Q: The target is a phosphopantetheine-binding protein from Actinomycetes: MRDSSPADTRSHVRNEVAELLGIAAVEIDDDDDLLDHGLDSIRLMMLADRWRADGGPDAMALMADRRISAWADLLR

The starting nanobody, numbered sequentially along its chain, is: QVQLVESGGGLVQAGGSLRLSCAASGSSLSIYVVGWYRQAPGKQRDFLAVIATDGVTIYADSVKGRFTISRDNAKNTAYLQMNSLKVEDTAVYYCAAATRSDAQRVYWGQGTQVTVSS

Here is the predicted structure of the unmutated complex.
């Protein structure tokens, strides 16, 4: 990831997750377990594929800790 | 660091079943998320399944309903039960592991060959 601030990365992750789940970004707390918001295999694999193109984590890394804050750390 | 060794691969007829094992050493598997992947010649490595430390599982659509990932922390081993095998399942199968605290560091096994004949 290029030199991005933690807040910028977190916002990008939040927005992408909210878009895929079909909910407003404000409905998700950064430390919520994303399975509680309806994240499923299909959406998780879409995110993993999208982020792998930019050197990001795969599905296994995303399942290690399923929170926006954790995913943002992986993308930095 | 954890070391992973896959076993249980081999030749099987289409429609058959096979159970792969992923034996871990050097660390307790209980702190790891464990995944299974496969790679056919000339293709990219494909994700198949993952089991989190809390037991939640995610499967790729191509294997959902046919493959089951499980773990036995007392034996320090994870498994992939493969049913209704198809010729297109032919590949080298890898297990992989990562911890929550360092999820970008993925540990890989050396792989086990699965060949499904018609």
């Amino acid at each position: 990831m290029r030199d991005s601030s933690p807040a910028d990365t977190r916002s990008h992750v939040r927005n992408e997750v909210a878009e895929l789940l079909g909910i407003a970004a404000v409905e998700i707390d950064d430390d919520d377990d994303l399975l509680d918001h309806g994240l499923d295999s299909i959406r998780l694999m879409m995110l993993a594929d999208r982020w792998r193109a930019d050197g990001g984590p795969d599905a296994m890394a995303l399942m290690a800790d399923r929170r926006i804050s954790a995913w943002a750390d992986l993308l930095r | 660091q954890v070391q992973l060794v896959e076993s249980g691969g081999g030749l099987v007829q289409a429609g058959g079943s096979l159970r792969l094992s992923c034996a871990a050493s050097g660390s307790s598997l209980s702190i790891y998320v464990v995944g299974w992947y496969r790679q056919a010649p000339g293709k990219q490595r494909d994700f198949l399944a993952v089991i989190a430390t809390d037991g939640v599982t995610i499967y790729a659509d191509s294997v959902k309903g046919r493959f089951t990932i499980s773990r036995d922390n007392a034996k320090n081993t994870a498994y992939l039960q493969m049913n209704s095998l198809k010729v297109e399942d032919t590949a080298v199968y890898y297990c992989a592991a990562a911890t929550r605290s360092d999820a970008q560091r993925v540990y890989w096994g050396q792989g086990t060959q699965v060949t499904v004949s018609s």

A: All structures here are computed, and so is every verdict on whether binding rises, falls or holds; nothing is measured.

Q: What does I58M do in the binder's CDR2?

A: It scores above the starting design and becomes the parent sequence. Ile58 rests on the target's Ser41 and Met63. The longer, flexible methionine keeps both and also reaches Leu39, Asp40 and Leu44, which probably explains the gain.

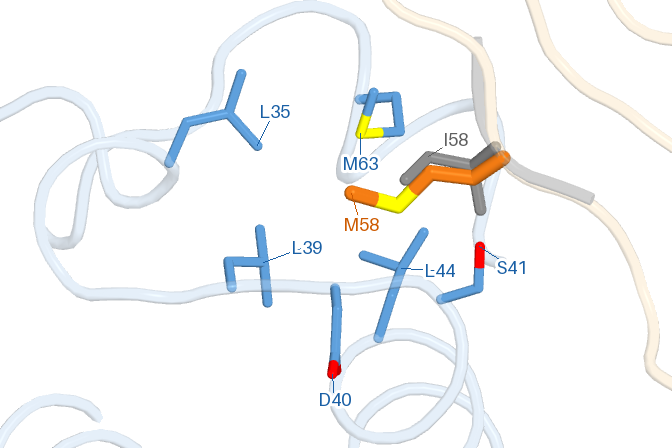
I58M near the target's Leu39, Ser41, Leu44 and Met63, with the old side chain gray, the new one orange and target residues blue. Each close-up shows one of several predicted models, with close polar atoms joined by dashes; the text goes by what most predictions agree on, which may be fewer bonds.

Q: And V56Y, in the same loop?

A: Predicted binding is much weaker. Tyrosine meets the same target residues as valine, Leu35 and Met63, while the binder's framework Tyr37 stops packing against the target's Asp58. In this setting, the ring seems to add bulk without finding new partners.

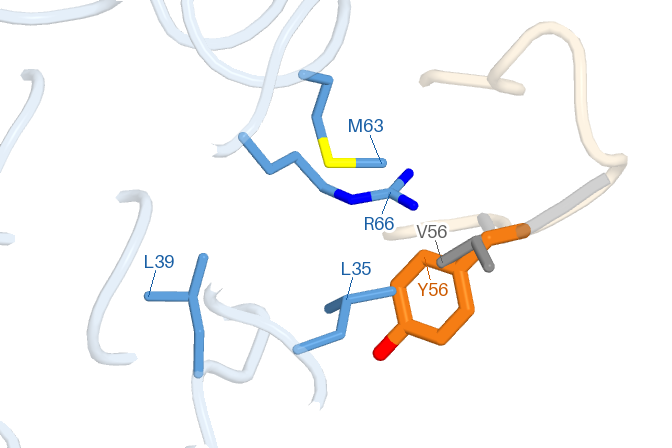
V56Y beside the target's Leu35 and Met63.

Q: What about V34G/A103S/Q104E, spanning CDR1 and CDR3?

A: The set is computed to be highly unfavorable. Position 34 only grazes the target's Met60 either way. Ser103 loosens alanine's contact with the target's Ala61, and Glu104 gives up glutamine's packing and backbone hydrogen bond at the target's Leu74. Polar groups may suit this nonpolar patch poorly, though no replacement can be blamed individually.

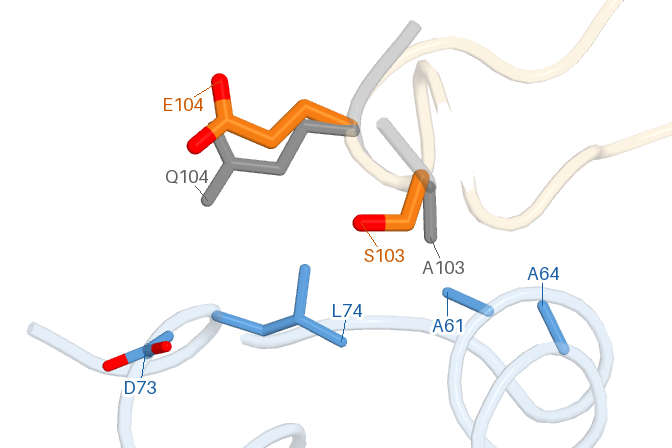
A103S and Q104E near the target's Ala61 and Leu74.

Q: How does V56F/Y59E/R100N fare?

A: It scores far below the parent sequence. In CDR2, Phe56 merely repeats valine's contacts, and Glu59 loses the hydrogen bond from the binder's backbone to the target's Ser41. In CDR3, neutral Asn100 still touches the target's Asp65 but cannot form arginine's salt bridge. Either loss could contribute.

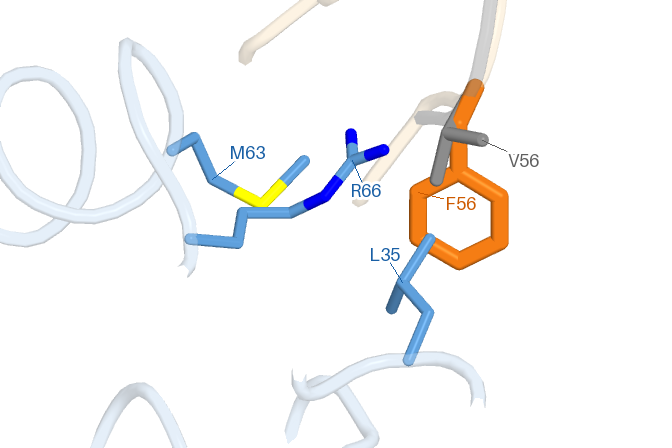
V56F with the target's Leu35, Met63 and Arg66.

Q: What happens with Q104Y alone?

A: It is predicted to be very damaging. Tyrosine stays against the target's Leu74, but its hydrogen bond goes to the backbone of Asp73 instead. The binder's Val33 and Ala103 lose their packing on the target's Met60 and Ala61, respectively, suggesting that the ring disturbs the surrounding fit here.

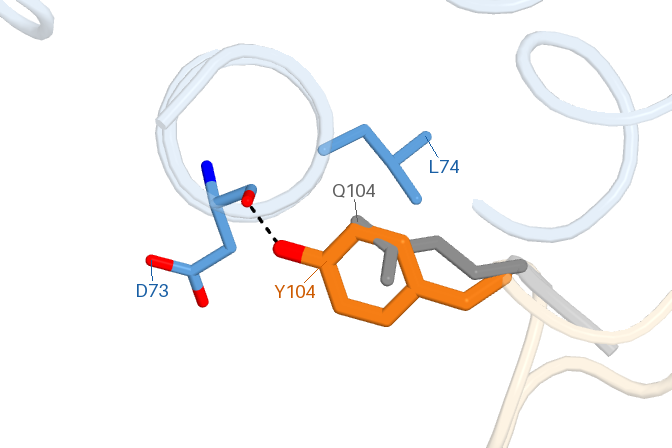
Q104Y next to the target's Asp73 and Leu74.

Q: And R100L?

A: Predicted binding becomes far weaker. Arg100 pairs with the target's Asp65, despite lying near the like-charged Arg67. Leucine finds no lasting contact, the binder shifts, and its Phe47 and Val56 lose some packing. The salt bridge plausibly helps hold the orientation.

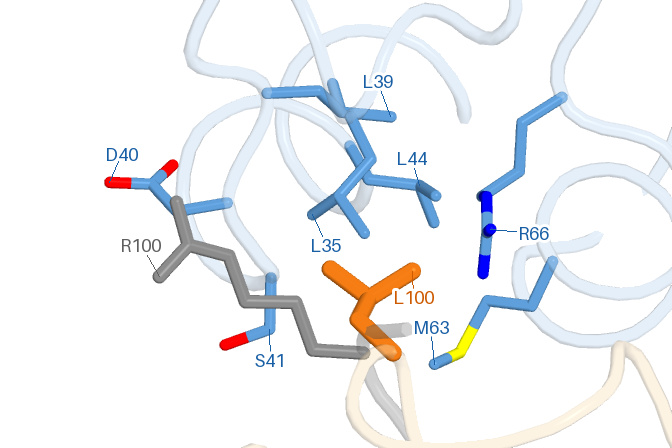
R100L, with the old binder laid onto the new pose and the target's Leu35, Ser41, Met63 and Arg66 drawn.

Q: What comes of M58V/D102M/Q104Y?

A: This variant is computed to be favorable and is the new parent sequence. Compact Val58 gives up the target's Leu39 and Asp40, keeps Ser41, Leu44 and Met63, and adds Met45. CDR3 position 102 has no stable contact before or after. Tyr104 now lies across the target's Ala61, Ala64 and Leu74, hydrogen-bonding to the Ala61 backbone. Since Q104Y alone scores poorly, its companions apparently matter, but the credit cannot be divided.

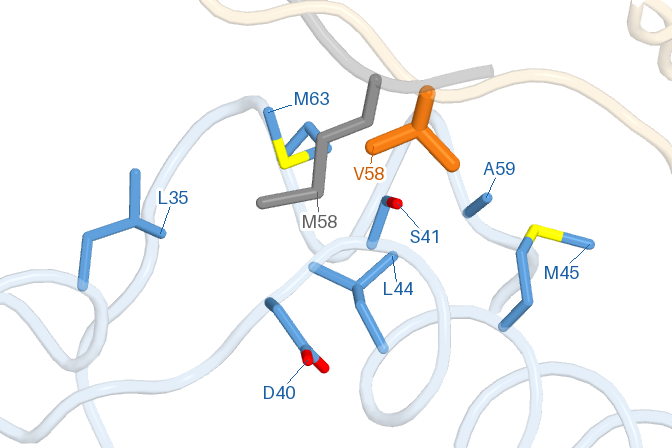
M58V among the target's Ser41, Leu44, Met45 and Met63.

Q: What about I31T/V56Y/V106P?

A: Predicted binding is stronger, and all three replacements join the parent sequence. Position 31 in CDR1 stays without a steady partner, and Pro106 in CDR3 just brushes the target's Met60. Tyr56 keeps valine's contacts, adds the target's Asp40 and Ser41, and hydrogen-bonds to the Ser41 backbone. The binder's Phe47 and Tyr104 gain packing on Met60, although Tyr104 loses its hydrogen bond.

V56Y alone scores poorly alongside the binder's Met58, which itself covers the target's Asp40. Perhaps the smaller Val58 leaves room for the ring, though other positions differ too.

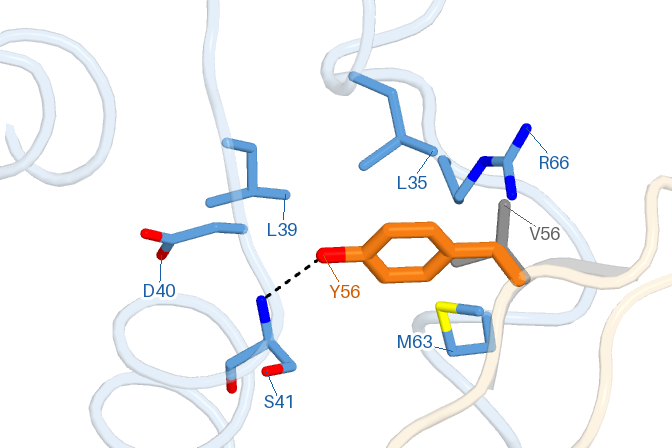
V56Y with the target's Leu35, Asp40, Ser41 and Met63.

Q: How does Y56E/V58T/R100S compare?

A: It scores below the parent sequence. Glu56 retains only the target's Leu35, the more polar Thr58 loses Leu44 and Met63, and Ser100 touches Asp65 without a salt bridge. Reduced nonpolar contact and the missing charge pair are both plausible causes.

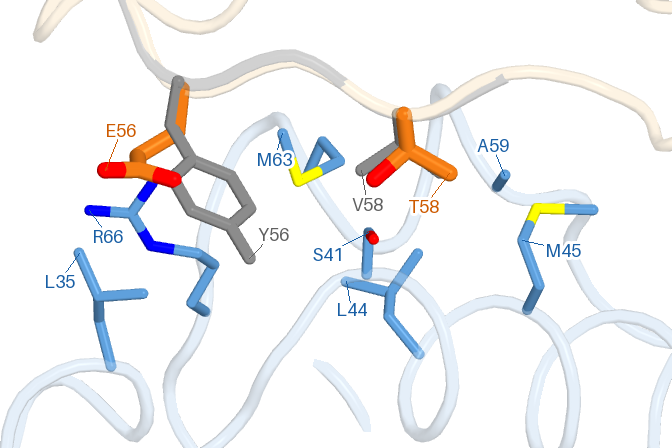
Y56E and V58T near the target's Leu35, Ser41, Leu44 and Met63.

Q: And Y56Q/Y59R/A96Q?

A: The combination is predicted to be severely damaging. Gln56 holds only the target's Leu35, losing the ring's wider packing and hydrogen bond. Position 59 stays peripheral. In CDR3, Gln96 touches the target's Met60 as alanine does, but the binder's Phe47 and Tyr104 lose that contact, so the larger polar side chain may crowd them out.

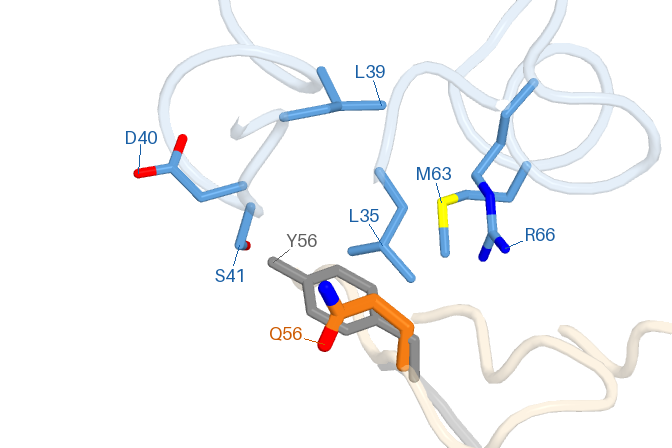
Y56Q near the target's Leu35, Asp40, Ser41 and Met63.

Q: What does V50I/D54N/A98P do?

A: It is computed to be strongly unfavorable, and no reliable pose emerges, so the new contacts are unknown. In the parent sequence, CDR2's Val50 sits on the target's Met60 and Met63, Asp54 forms a salt bridge with its Arg66, and CDR3's Ala98 skims Met60 and Ala64. Added bulk, lost charge or proline's backbone constraint could each matter.

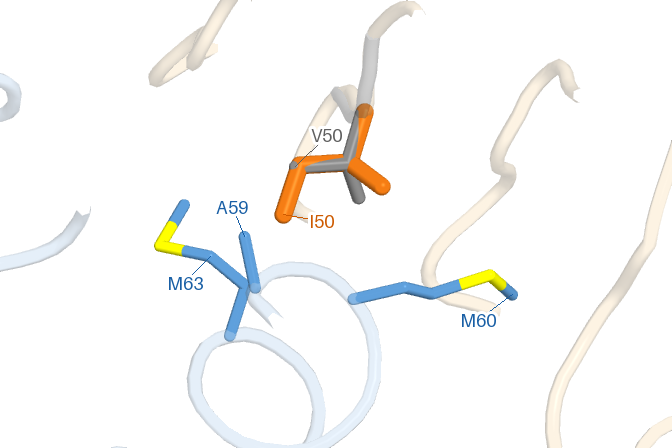
V50I by the target's Met60 and Met63, with the variant laid onto the earlier design's pose.

Q: What about V33Y/A96M/A98M?

A: This scores far below the parent sequence, and its placement on the target is uncertain. Val33 in CDR1 and both CDR3 alanines are small residues at or near the target's Met60. Enlarging them together probably overfills the space, even with largely nonpolar side chains.

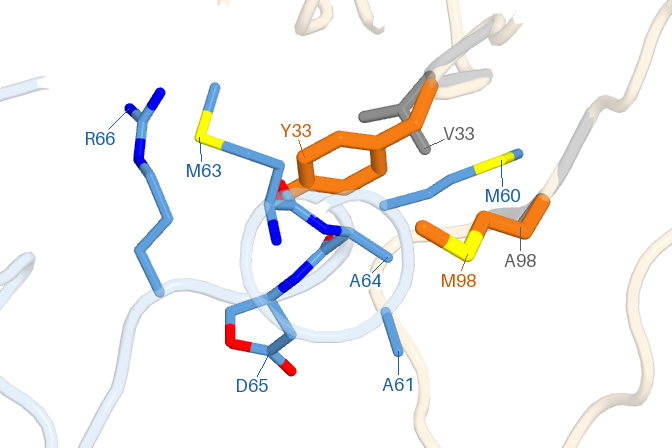
V33Y and A98M near the target's Met60 and Ala64, with the variant laid onto the earlier design's pose.

Q: And D54E/T57W/V58K, all in CDR2?

A: Predicted binding is much weaker. Glu54 preserves the salt bridge to the target's Arg66 and adds Leu35, while Trp57, like threonine, makes only glancing contact. Lys58 gains a salt bridge to the target's Asp49 but abandons Ser41, Leu44 and Met63. The binder's Val33 and Phe47 also come off Met60. The new charge pair apparently fails to repay the lost packing.

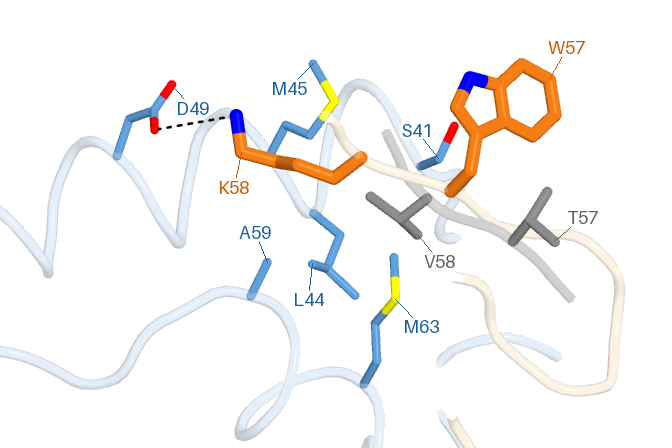
V58K and T57W with the target's Leu44, Met45, Asp49 and Met63.

Q: What is the effect of V33A?

A: It is predicted to be tolerated, scoring about level with the parent sequence, which keeps valine. Alanine still meets the target's Ala64, but both it and the binder's Ala96 lose packing on Met60. The contacts do not explain why this costs so little.

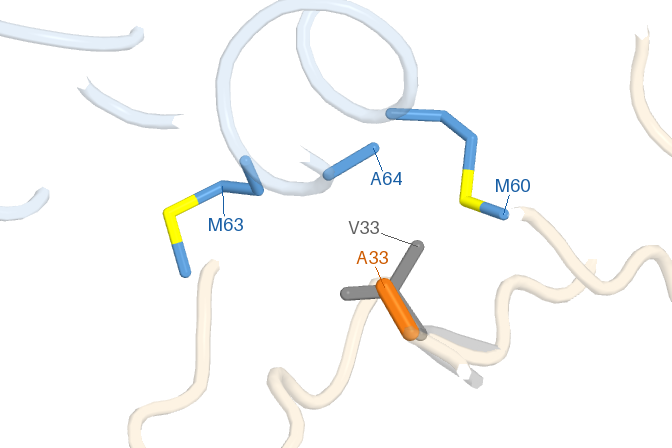
V33A beside the target's Met60 and Ala64.

Q: How about V33E/A52I/Y104S?

A: The variant is computed to be very unfavorable and has no dependable pose. Glu33 puts a charge where valine meets the target's Met60 and Ala64. Ile52 enlarges a CDR2 alanine that skirts the target's Met63 and Arg66, and Ser104 removes a broadly packed ring. Any of these might be responsible.

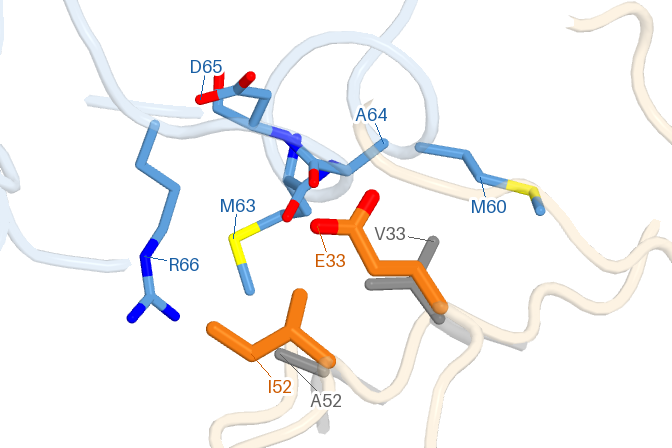
V33E and A52I near the target's Met60, Met63 and Arg66, with the variant laid onto the earlier design's pose.

Q: And D54A/Y56N/A96G?

A: It scores far below the parent sequence, with a binding position too uncertain to read. The replacements remove the charge that pairs with the target's Arg66, the ring spanning its Leu35 and Ser41, and a methyl group against its Met60. Together they may strip away too much support.

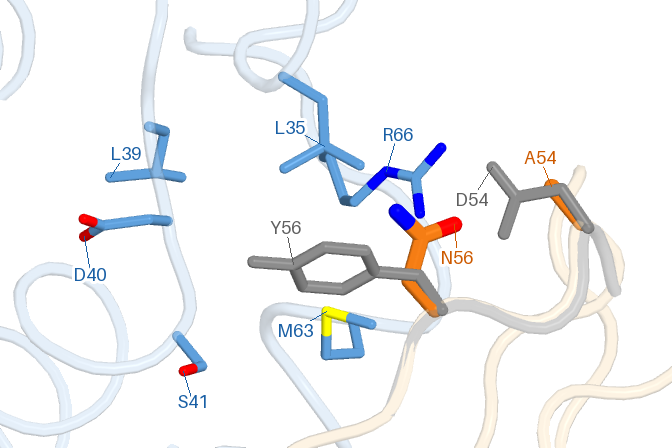
Y56N and D54A near the target's Leu35, Ser41 and Arg66, with the variant laid onto the earlier design's pose.

Q: What does Y104F do?

A: Predicted binding is weaker. Tyrosine covers the target's Met60, Ala61, Ala64 and Leu74, whereas phenylalanine keeps only Leu74, and the binder's Phe47 also loses Met60. The hydroxyl seems to help seat the ring, although it has no evident hydrogen bond in the parent sequence.

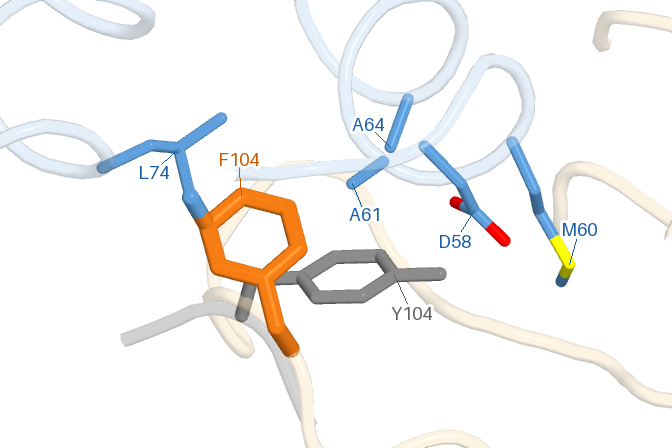
Y104F with the target's Met60, Ala61, Ala64 and Leu74.

Q: Which design is best overall?

A: The one carrying I31T/V56Y/I58V/D102M/Q104Y/V106P relative to the start. It scores far above the starting design, and its interface is predicted with confidence.

Its sequence is: QVQLVESGGGLVQAGGSLRLSCAASGSSLSTYVVGWYRQAPGKQRDFLAVIATDGYTVYADSVKGRFTISRDNAKNTAYLQMNSLKVEDTAVYYCAAATRSMAYRPYWGQGTQVTVSS

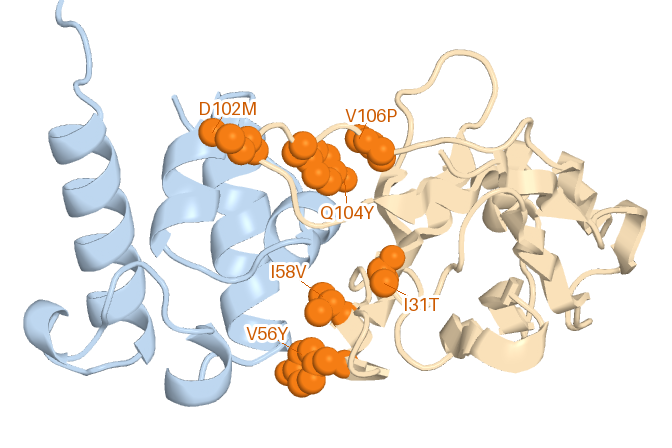
The whole final complex, with the target pale blue, the binder pale orange and side chains that differ from the start as orange spheres.

Q: What does this target want from a binder?

A: The predictions favor a close, nonpolar fit around the target's helical Met60 and Met63. The binder supplies it through Val50, Ala96, Val33 and the framework's Phe47 and Tyr37, the latter also hydrogen-bonding to the target's Asp58. Position 33 tolerates alanine, and position 58 suits a nonpolar side chain against the target's Leu44 and Met63.

Tyrosines at binder positions 56 and 104 extend the interface toward the target's Ser41 and Leu74, respectively. Both belong to the best design, yet each scores poorly when introduced alone into an earlier one, so their value appears to depend on the surrounding sequence. At the target's loop, the predictions favor keeping the binder's Arg100 against Asp65 and, less certainly, an acidic residue at binder position 54 against Arg66.

They argue against leucine at binder position 100 and phenylalanine at 104. On the weaker evidence of combined replacements, they also discourage crowding the target's Met60 with larger side chains, or trading the packing at binder positions 56 and 58 for polar or charged groups.